Designing a minibinder against a Lacticaseibacillus DeoR/GlpR regulator

Target sequence: MKIEGRIIGSLILPKMTVFLGAGTTIYASADFLPKTKDINYVTNSDLIFRYLVSKDINVLLTGGFYHRTTNEFVGTIAEQTLSNYLFDLAFISTNGIFENQVTTSNFDEGNIQKAAMKRSKKNYIVADHTKFGKGDSFSFAELKDFDGLITDSKASRQELKILQTATKLLVGKG

Starting minibinder, 74 residues: MDDTEKQIEGLDLLEKAFEEGSDEFFAKGKEYVLEMPDDYFDDFEQLFEYFKDNYGLDADSQEAKDDFIKKMKQ

This is the structural model for those sequences.
Amino acid sequence: MKIEGRIIGSLILPKMTVFLGAGTTIYASADFLPKTKDINYVTNSDLIFRYLVSKDINVLLTGGFYHRTTNEFVGTIAEQTLSNYLFDLAFISTNGIFENQVTTSNFDEGNIQKAAMKRSKKNYIVADHTKFGKGDSFSFAELKDFDGLITDSKASRQELKILQTATKLLVGKG
Amino acid sequence: MDDTEKQIEGLDLLEKAFEEGSDEFFAKGKEYVLEMPDDYFDDFEQLFEYFKDNYGLDADSQEAKDDFIKKMKQ
């Protein structure tokens, strides 16, 4: 998980407005987020929000309906909040990638991430190798919809070759 | 390599240059970083501070900052 964080941190430049999706891989990467105050972070994750506040990093929490099991805000209010932004980057999470479909466990998680992607210049899907070849209940995007997949180096060469045909791979060194 | 890959690799190479004292890693890292859009950094001082933030270096020395800026301008 820390290898993906170094890539995430290297993509985020000063003066950017950045969406951080609610996911364990993105949350585990929080230590690598640039701390300069001229970066505008936006998240629907209670956990990412609290972490960034604890580090005196500027962050906006979308608000909305709270989903306790994932510690995130979802629903139309959260989605409407995102519609007020133009993001330079969005980092998106998933429960599994199956046959180039990017999936999540519930409709509301898919919808908030689609809303962020619609408002962002570049979209990156963040997933470690354990997410490959697995589908969950709802597909909200395809791999080709992303500017890249940020992942670890633990997937097989065959797996990475297949994924690379659908999107750019940004593989953590390690 | 596209611009995103150059950005990632450039920062990685500058880290290696700093850790190992390598002029060769610095020169290659500089090449990639100078291709980044100018509108995100005001100057090389801000770039140095951004680099420090991402890599946790003990780089509070004015000498380290001055040396970095000098090498970037060469």
């Amino acid at each position: 998980m820390k290898i993906e964080g170094r890539i995430i941190g290297s993509l985020i430049l000063p003066k950017m407005t950045v969406f951080l999706g609610a996911g364990t891989t993105i949350y585990a990467s929080a230590d690598f987020l640039p701390k300069t105050k001229d970066i505008n972070y936006v998240t629907n994750s209670d956990l990412i929000f609290r972490y960034l506040v604890s580090k005196d990093i500027n962050v906006l929490l979308t608000g909305g309906f709270y989903h306790r099991t994932t510690n995130e805000f979802v629903g139309t209010i959260a989605e409407q909040t995102l519609s007020n932004y133009l993001f330079d980057l969005a980092f998106i999470s998933t429960n599994g990638i199956f046959e180039n479909q990017v999936t999540t466990s519930n409709f509301d998680e898919g919808n908030i991430q689609k809303a962020a992607m619609k408002r962002s210049k570049k979209n990156y899907i963040v997933a470690d190798h354990t997410k490959f070849g697995k589908g969950d209940s709802f597909s909200f995007a395809e791999l080709k919809d992303f500017d890249g997949l940020i992942t670890d180096s633990k997937a097989s060469r065959q797996e990475l070759k297949i994924l690379q045909t659908a999107t750019k791979l940004l593989v953590g060194k390690g | 390599m596209d611009d995103t890959e150059k950005q990632i690799e450039g920062l990685d190479l500058l880290e290696k240059a700093f850790e190992e004292g390598s002029d060769e890693f610095f020169a290659k890292g500089k090449e990639y970083v100078l291709e980044m859009p100018d509108d995100y950094f005001d100057d090389f001082e801000q770039l140095f501070e951004y680099f420090k933030d991402n890599y946790g270096l003990d780089a509070d020395s004015q000498e380290a900052k001055d040396d970095f800026i000098k090498k970037m301008k060469q």

The target is a DeoR/GlpR family DNA-binding transcription regulator from Lacticaseibacillus. Its site centers on a helix carrying Gly9, Ser10 and Leu11, and on loops presenting nonpolar Leu13, Pro14 and Pro34. Charged target residues, including Arg6, Lys15, Asp38 and Lys168, border this patch. All structures and binding effects described here are computed, not measured.

1. What happens when D2E, E15D and N54T are made together? Binder Asp2 and Glu15 form salt bridges with target Lys168 and Arg6, respectively, while binder Asn54 grazes the target around Gly9 and Pro34. The variant is predicted to bind much more weakly, so the starting design stays. No reliable pose emerges. Changing the acids' lengths may misalign their salt bridges, but no single swap can be blamed.

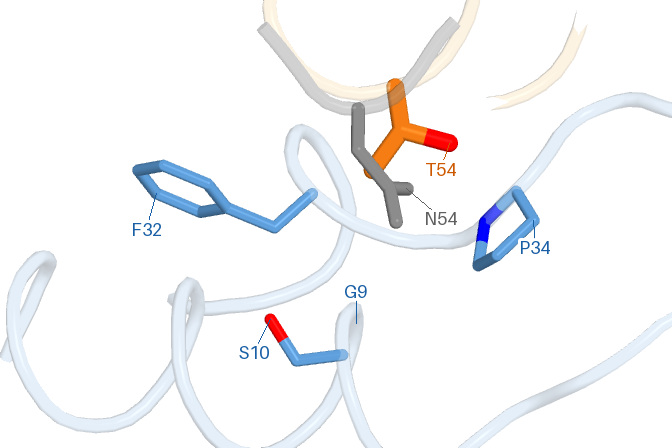
N54T on the earlier design's pose, with the old side chain gray, the new one orange, and target Gly9, Ser10, Phe32 and Pro34 blue. Here and below, any dashes link polar atoms that lie close in one sampled model; a bond that most other predictions lack is treated as absent in the text.

2. How does D42V fare, given that Asp42, in a binder loop, pairs with target Lys15? The swap is computed to be strongly unfavorable and is dropped. The binder cannot be placed with confidence, but valine has no charge to offer lysine, so the missing salt bridge is a likely cause.

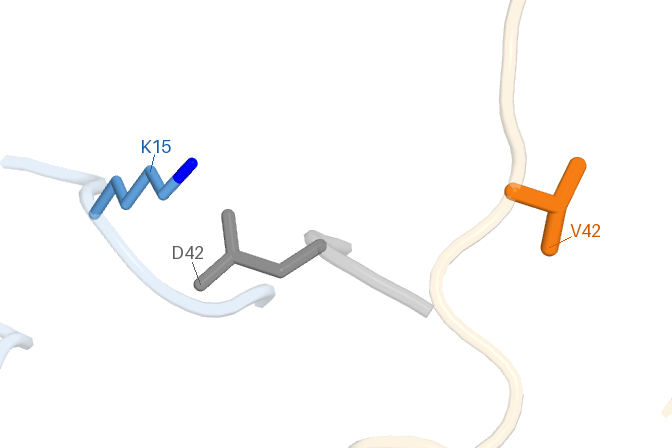
D42V on the earlier design's pose, beside target Lys15.

3. What does Q46H do in the binder's third helix, where Gln46 rests on target Pro14 and hydrogen-bonds to target Asp38? It is expected to enhance affinity, giving a new best design so far. His46 keeps the same partners, so the contacts alone do not explain the gain. A flat, less flexible ring may fit the proline better while still donating a hydrogen bond.

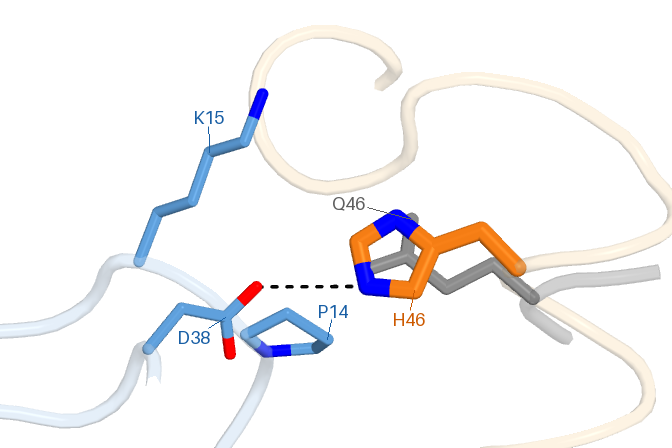
Q46H with target Pro14, Lys15 and Asp38.

4. In the same helix, Tyr55 lies against target Arg6 and hydrogen-bonds to target Ser10. What follows from Y55R? Predicted binding is about the same, and the swap is not kept. Arg55 only brushes target Ser10, while binder Tyr50 loses its hydrogen bond to the target's Ile12 backbone and its packing against Leu13. Why these losses cost so little is unclear.

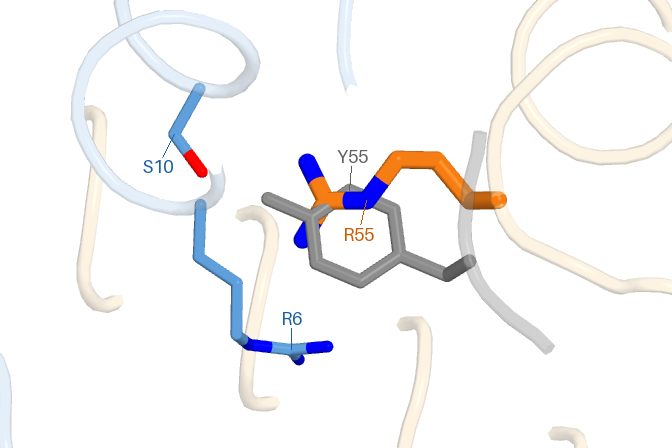
Y55R with target Arg6 and Ser10.

5. What is the effect of D53S, at a third-helix position that just reaches target Thr36? It is computed to be roughly neutral, so Asp53 stays. Ser53 makes only glancing contact with target Lys35 and Thr36, suggesting that neither side chain contributes much in this design.

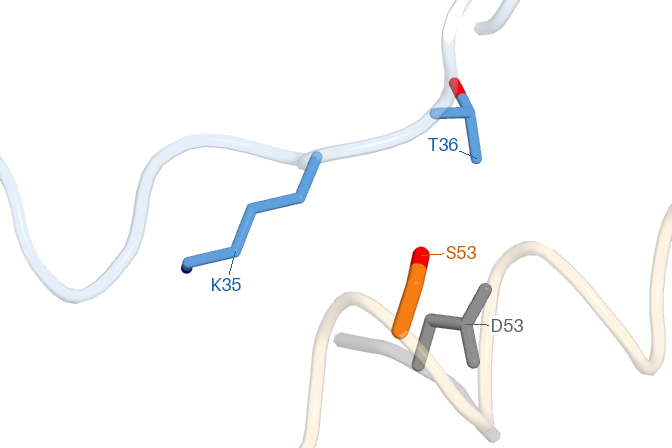
D53S with target Lys35 and Thr36.

6. Met36, in a binder loop, leans on target Leu13. How does M36K compare? This variant is expected to be a far weaker binder and is set aside. Lys36 finds no lasting target contact, and binder His46 loses its hydrogen bond to target Asp38. A charged tip probably suits the leucine's nonpolar surface poorly.

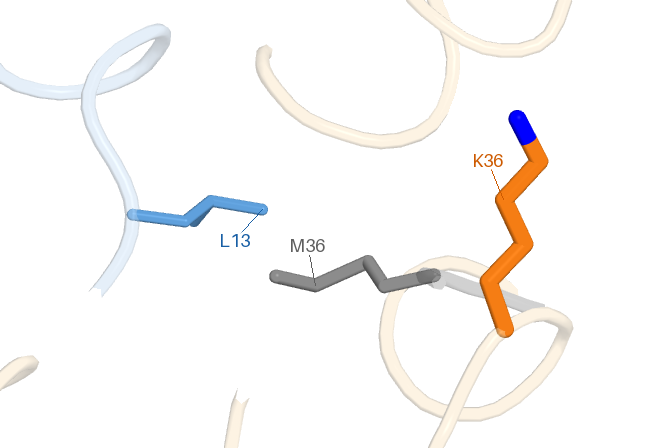
M36K with target Leu13.

7. What comes of combining T4D, Q7I and F25L? In the binder's first helix, Thr4 skims the target near Tyr124 and Lys168. Binder Gln7 hydrogen-bonds to the backbone of target Ser10 and Leu11 and touches Leu13, while Phe25, in the second helix, has no stable target contact. Expected affinity hardly changes, and the variant is not adopted. Asp4 packs against and hydrogen-bonds to target Tyr124 and forms a salt bridge with target Lys168. Ile7 keeps only the Leu13 contact, and Leu25 remains unengaged. A gain at position 4 may offset a loss at position 7.

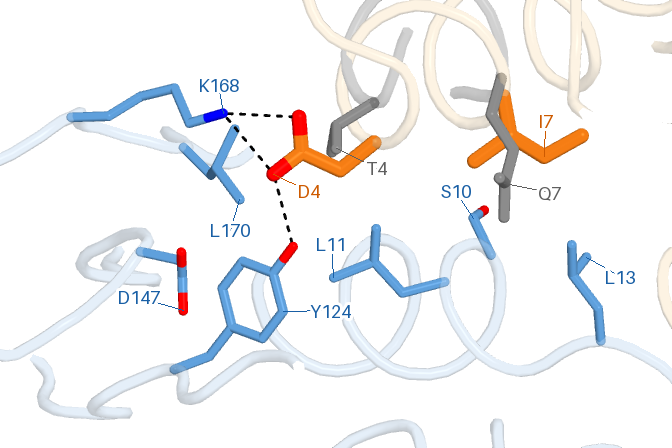
T4D and Q7I with target residues including Ser10, Leu11, Leu13, Tyr124 and Lys168.

8. How does the binder respond to M36P, Y50N and N54D? Its Met36 touches target Leu13. Its Tyr50 covers target Leu13, Pro14 and Pro34 and hydrogen-bonds to the backbone of Gly9 and Ile12. Its Asn54 meets target Pro34 and hydrogen-bonds to the Lys35 backbone. Together the swaps are predicted to diminish binding sharply and are discarded. There is no dependable pose to inspect. Losing the well-connected tyrosine is a plausible cause, though the other swaps may contribute.

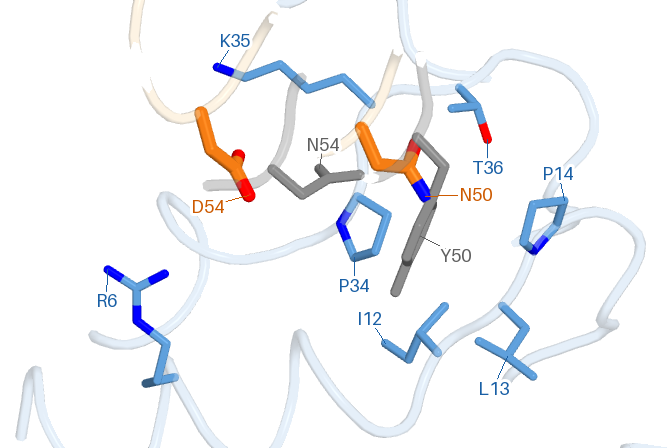
Y50N and N54D on the earlier design's pose, with target residues including Ile12, Leu13, Pro14, Pro34 and Lys35.

9. What if Q7F replaces the binder glutamine that touches target Leu13 and bonds to the neighboring backbone? The swap is expected to reduce affinity greatly, so Gln7 remains. The bound arrangement is uncertain. Phenylalanine's side chain cannot make those hydrogen bonds, and its ring may crowd the target.

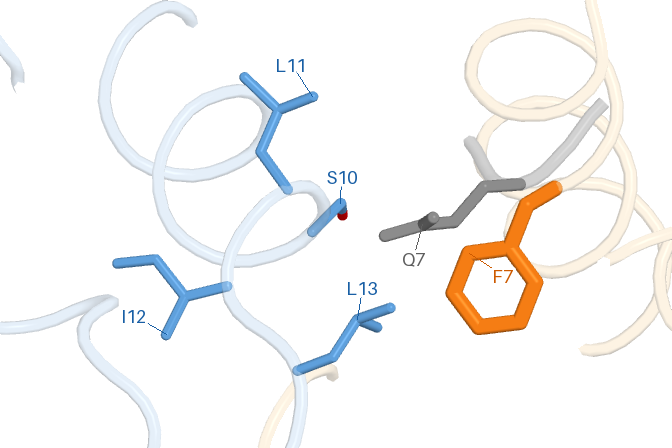
Q7F with target Ser10, Leu11, Ile12 and Leu13.

10. And what if Q7R puts a long, charged hydrogen-bond donor against that same backbone and leucine? This variant is predicted to bind far more weakly and is rejected. Arg7 still touches target Leu13 and bonds to the Ser10 backbone, but the bond to target Leu11 is gone. That seems a small change for so large an effect, so bulk or charge may add to the cost.

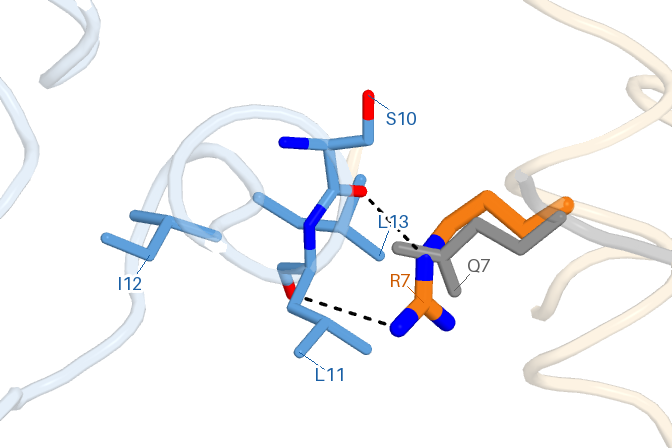
Q7R with target Ser10, Leu11, Ile12 and Leu13.

11. What do T4W, P37S and H46Y do together? Binder Thr4 sits loosely near target Tyr124, binder loop residue Pro37 has no persistent partner, and binder His46 engages target Pro14 and Asp38. The combination is computed to be highly unfavorable and is not carried forward. Without a trustworthy pose the cause is open, although the larger rings at positions 4 and 46 might not fit.

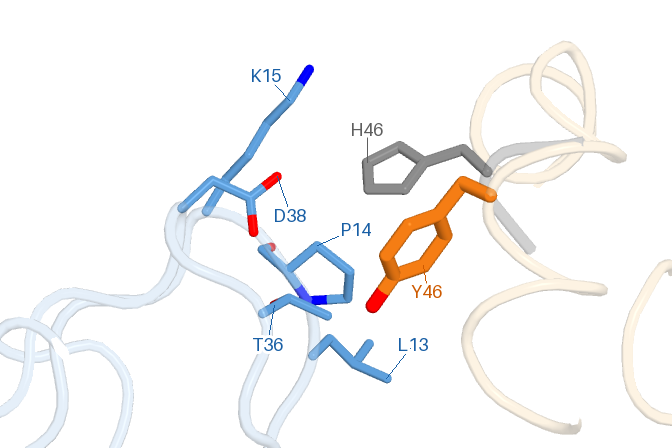
H46Y on the earlier design's pose, with target Leu13, Pro14, Lys15, Thr36 and Asp38.

12. How does Q7N fare, keeping the amide that bonds to the target's Ser10 and Leu11 backbone but shortening the side chain by one carbon? A much weaker binder is expected, and Gln7 again stays. No clear pose is found. Asparagine probably falls short of the backbone, which, with the other swaps here, suggests that both reach and hydrogen-bond geometry matter.

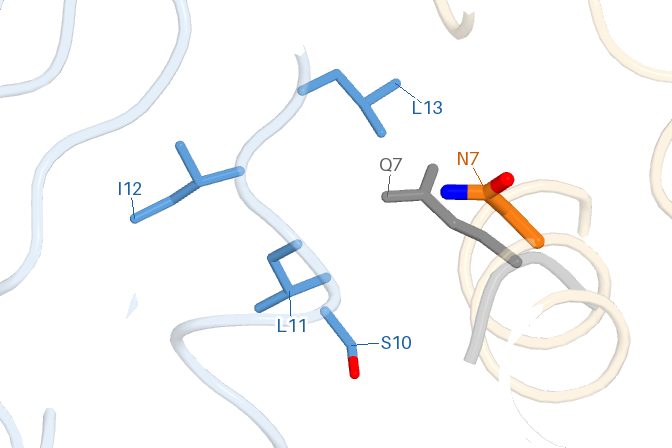
Q7N on the earlier design's pose, with target Ser10, Leu11, Ile12 and Leu13.

13. What results from T4D, M36F and N54L? Binder Thr4 lightly touches target Tyr124 and Lys168, binder Met36 meets target Leu13, and binder Asn54 contacts target Pro34 and the Lys35 backbone. The variant is predicted to bind more tightly and becomes the best design so far. Asp4 again bonds to Tyr124 and pairs with Lys168, Phe36 rests on Leu13, and Leu54 lies against target Gly9 and Pro34. Binder Asp53 takes over hydrogen bonding to the Lys35 backbone. Added polar contacts and nonpolar packing may both help, but their shares cannot be separated.

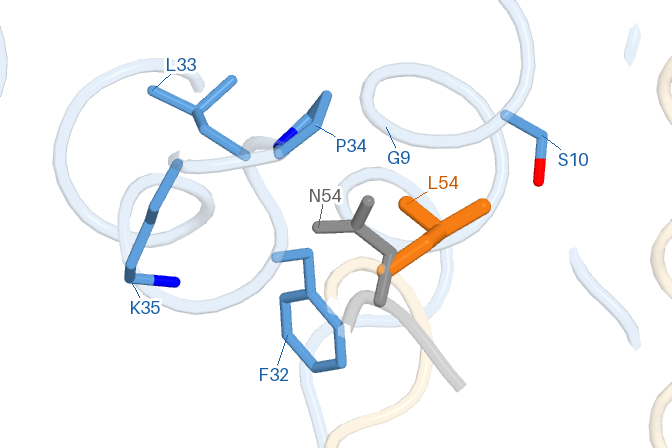
N54L with target residues including Gly9, Phe32, Pro34 and Lys35.

14. Binder Tyr55 now rests on target Arg6 with no hydrogen bond to Ser10. What does Y55W do? It is predicted to diminish binding and is left out. Trp55 holds no consistent contact with the target, perhaps because its larger ring cannot settle where tyrosine does.

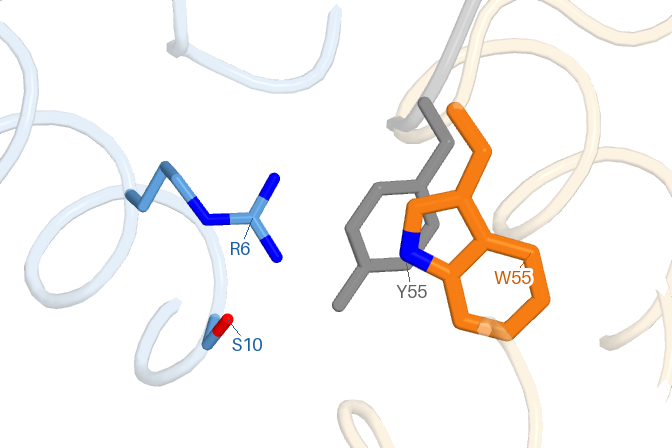
Y55W with target Arg6 and Ser10.

15. What does Y55R do in this design, where it removes the same tyrosine contact with target Arg6? The swap is computed to be favorable and is kept. Arg55 hydrogen-bonds to target Ser10, despite lying near the like charge of Arg6. The same swap makes little difference in variant 4, so the intervening changes, possibly neighboring Leu54, may help position the arginine.

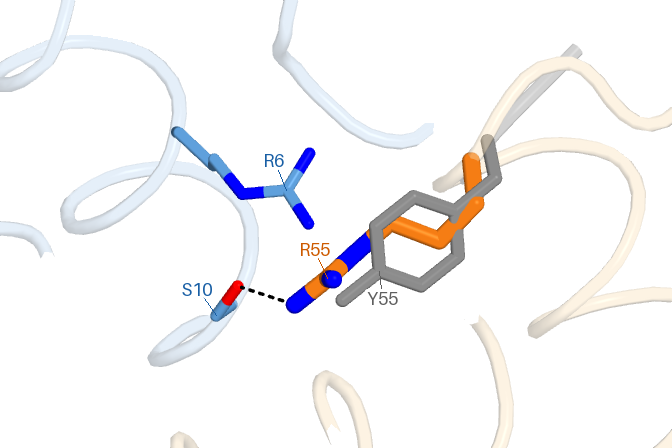
Y55R with target Arg6 and Ser10.

The best design overall carries T4D, M36F, Q46H, N54L and Y55R. It is predicted to bind far more tightly than the starting design, with a confidently modelled interface.

Final sequence: MDDDEKQIEGLDLLEKAFEEGSDEFFAKGKEYVLEFPDDYFDDFEHLFEYFKDLRGLDADSQEAKDDFIKKMKQ

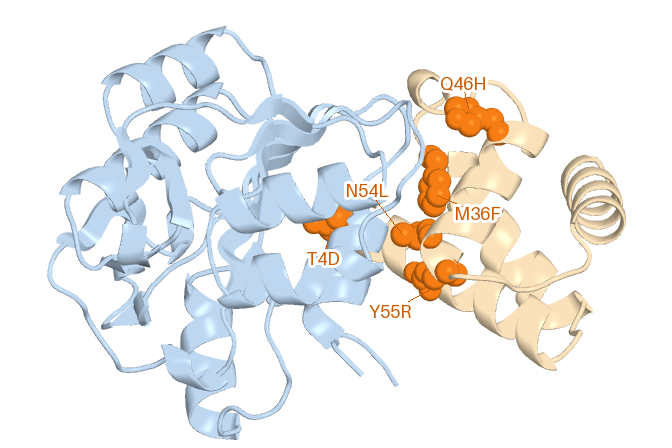
The final complex, with the target pale blue, the binder pale orange and side chains that differ from the start as orange spheres.

For this target, the predictions favor nonpolar cover for Leu13, Pro14 and Pro34, supplied by binder Tyr40, Phe41, Tyr50 and Leu54, with methionine or phenylalanine rather than lysine at position 36. They also favor well-placed hydrogen bonds: binder Gln7 and Tyr50 to the target backbone, and histidine at 46 to target Asp38. Arginine at 55, reaching target Ser10, is favored only in the design that already carries Asp4, Phe36 and Leu54.

Around that center, the favored design sets acids against the target's positive charges, with binder Asp2 and Asp4 facing Lys168, Asp12 and Glu15 facing Arg6, and Asp42 facing Lys15. The predictions argue against replacing Gln7, trading Asp42 for a nonpolar residue or putting tryptophan at 55. Shrinking Tyr50 and placing larger rings at 4 or 46 also look risky, though that evidence comes only from combined swaps.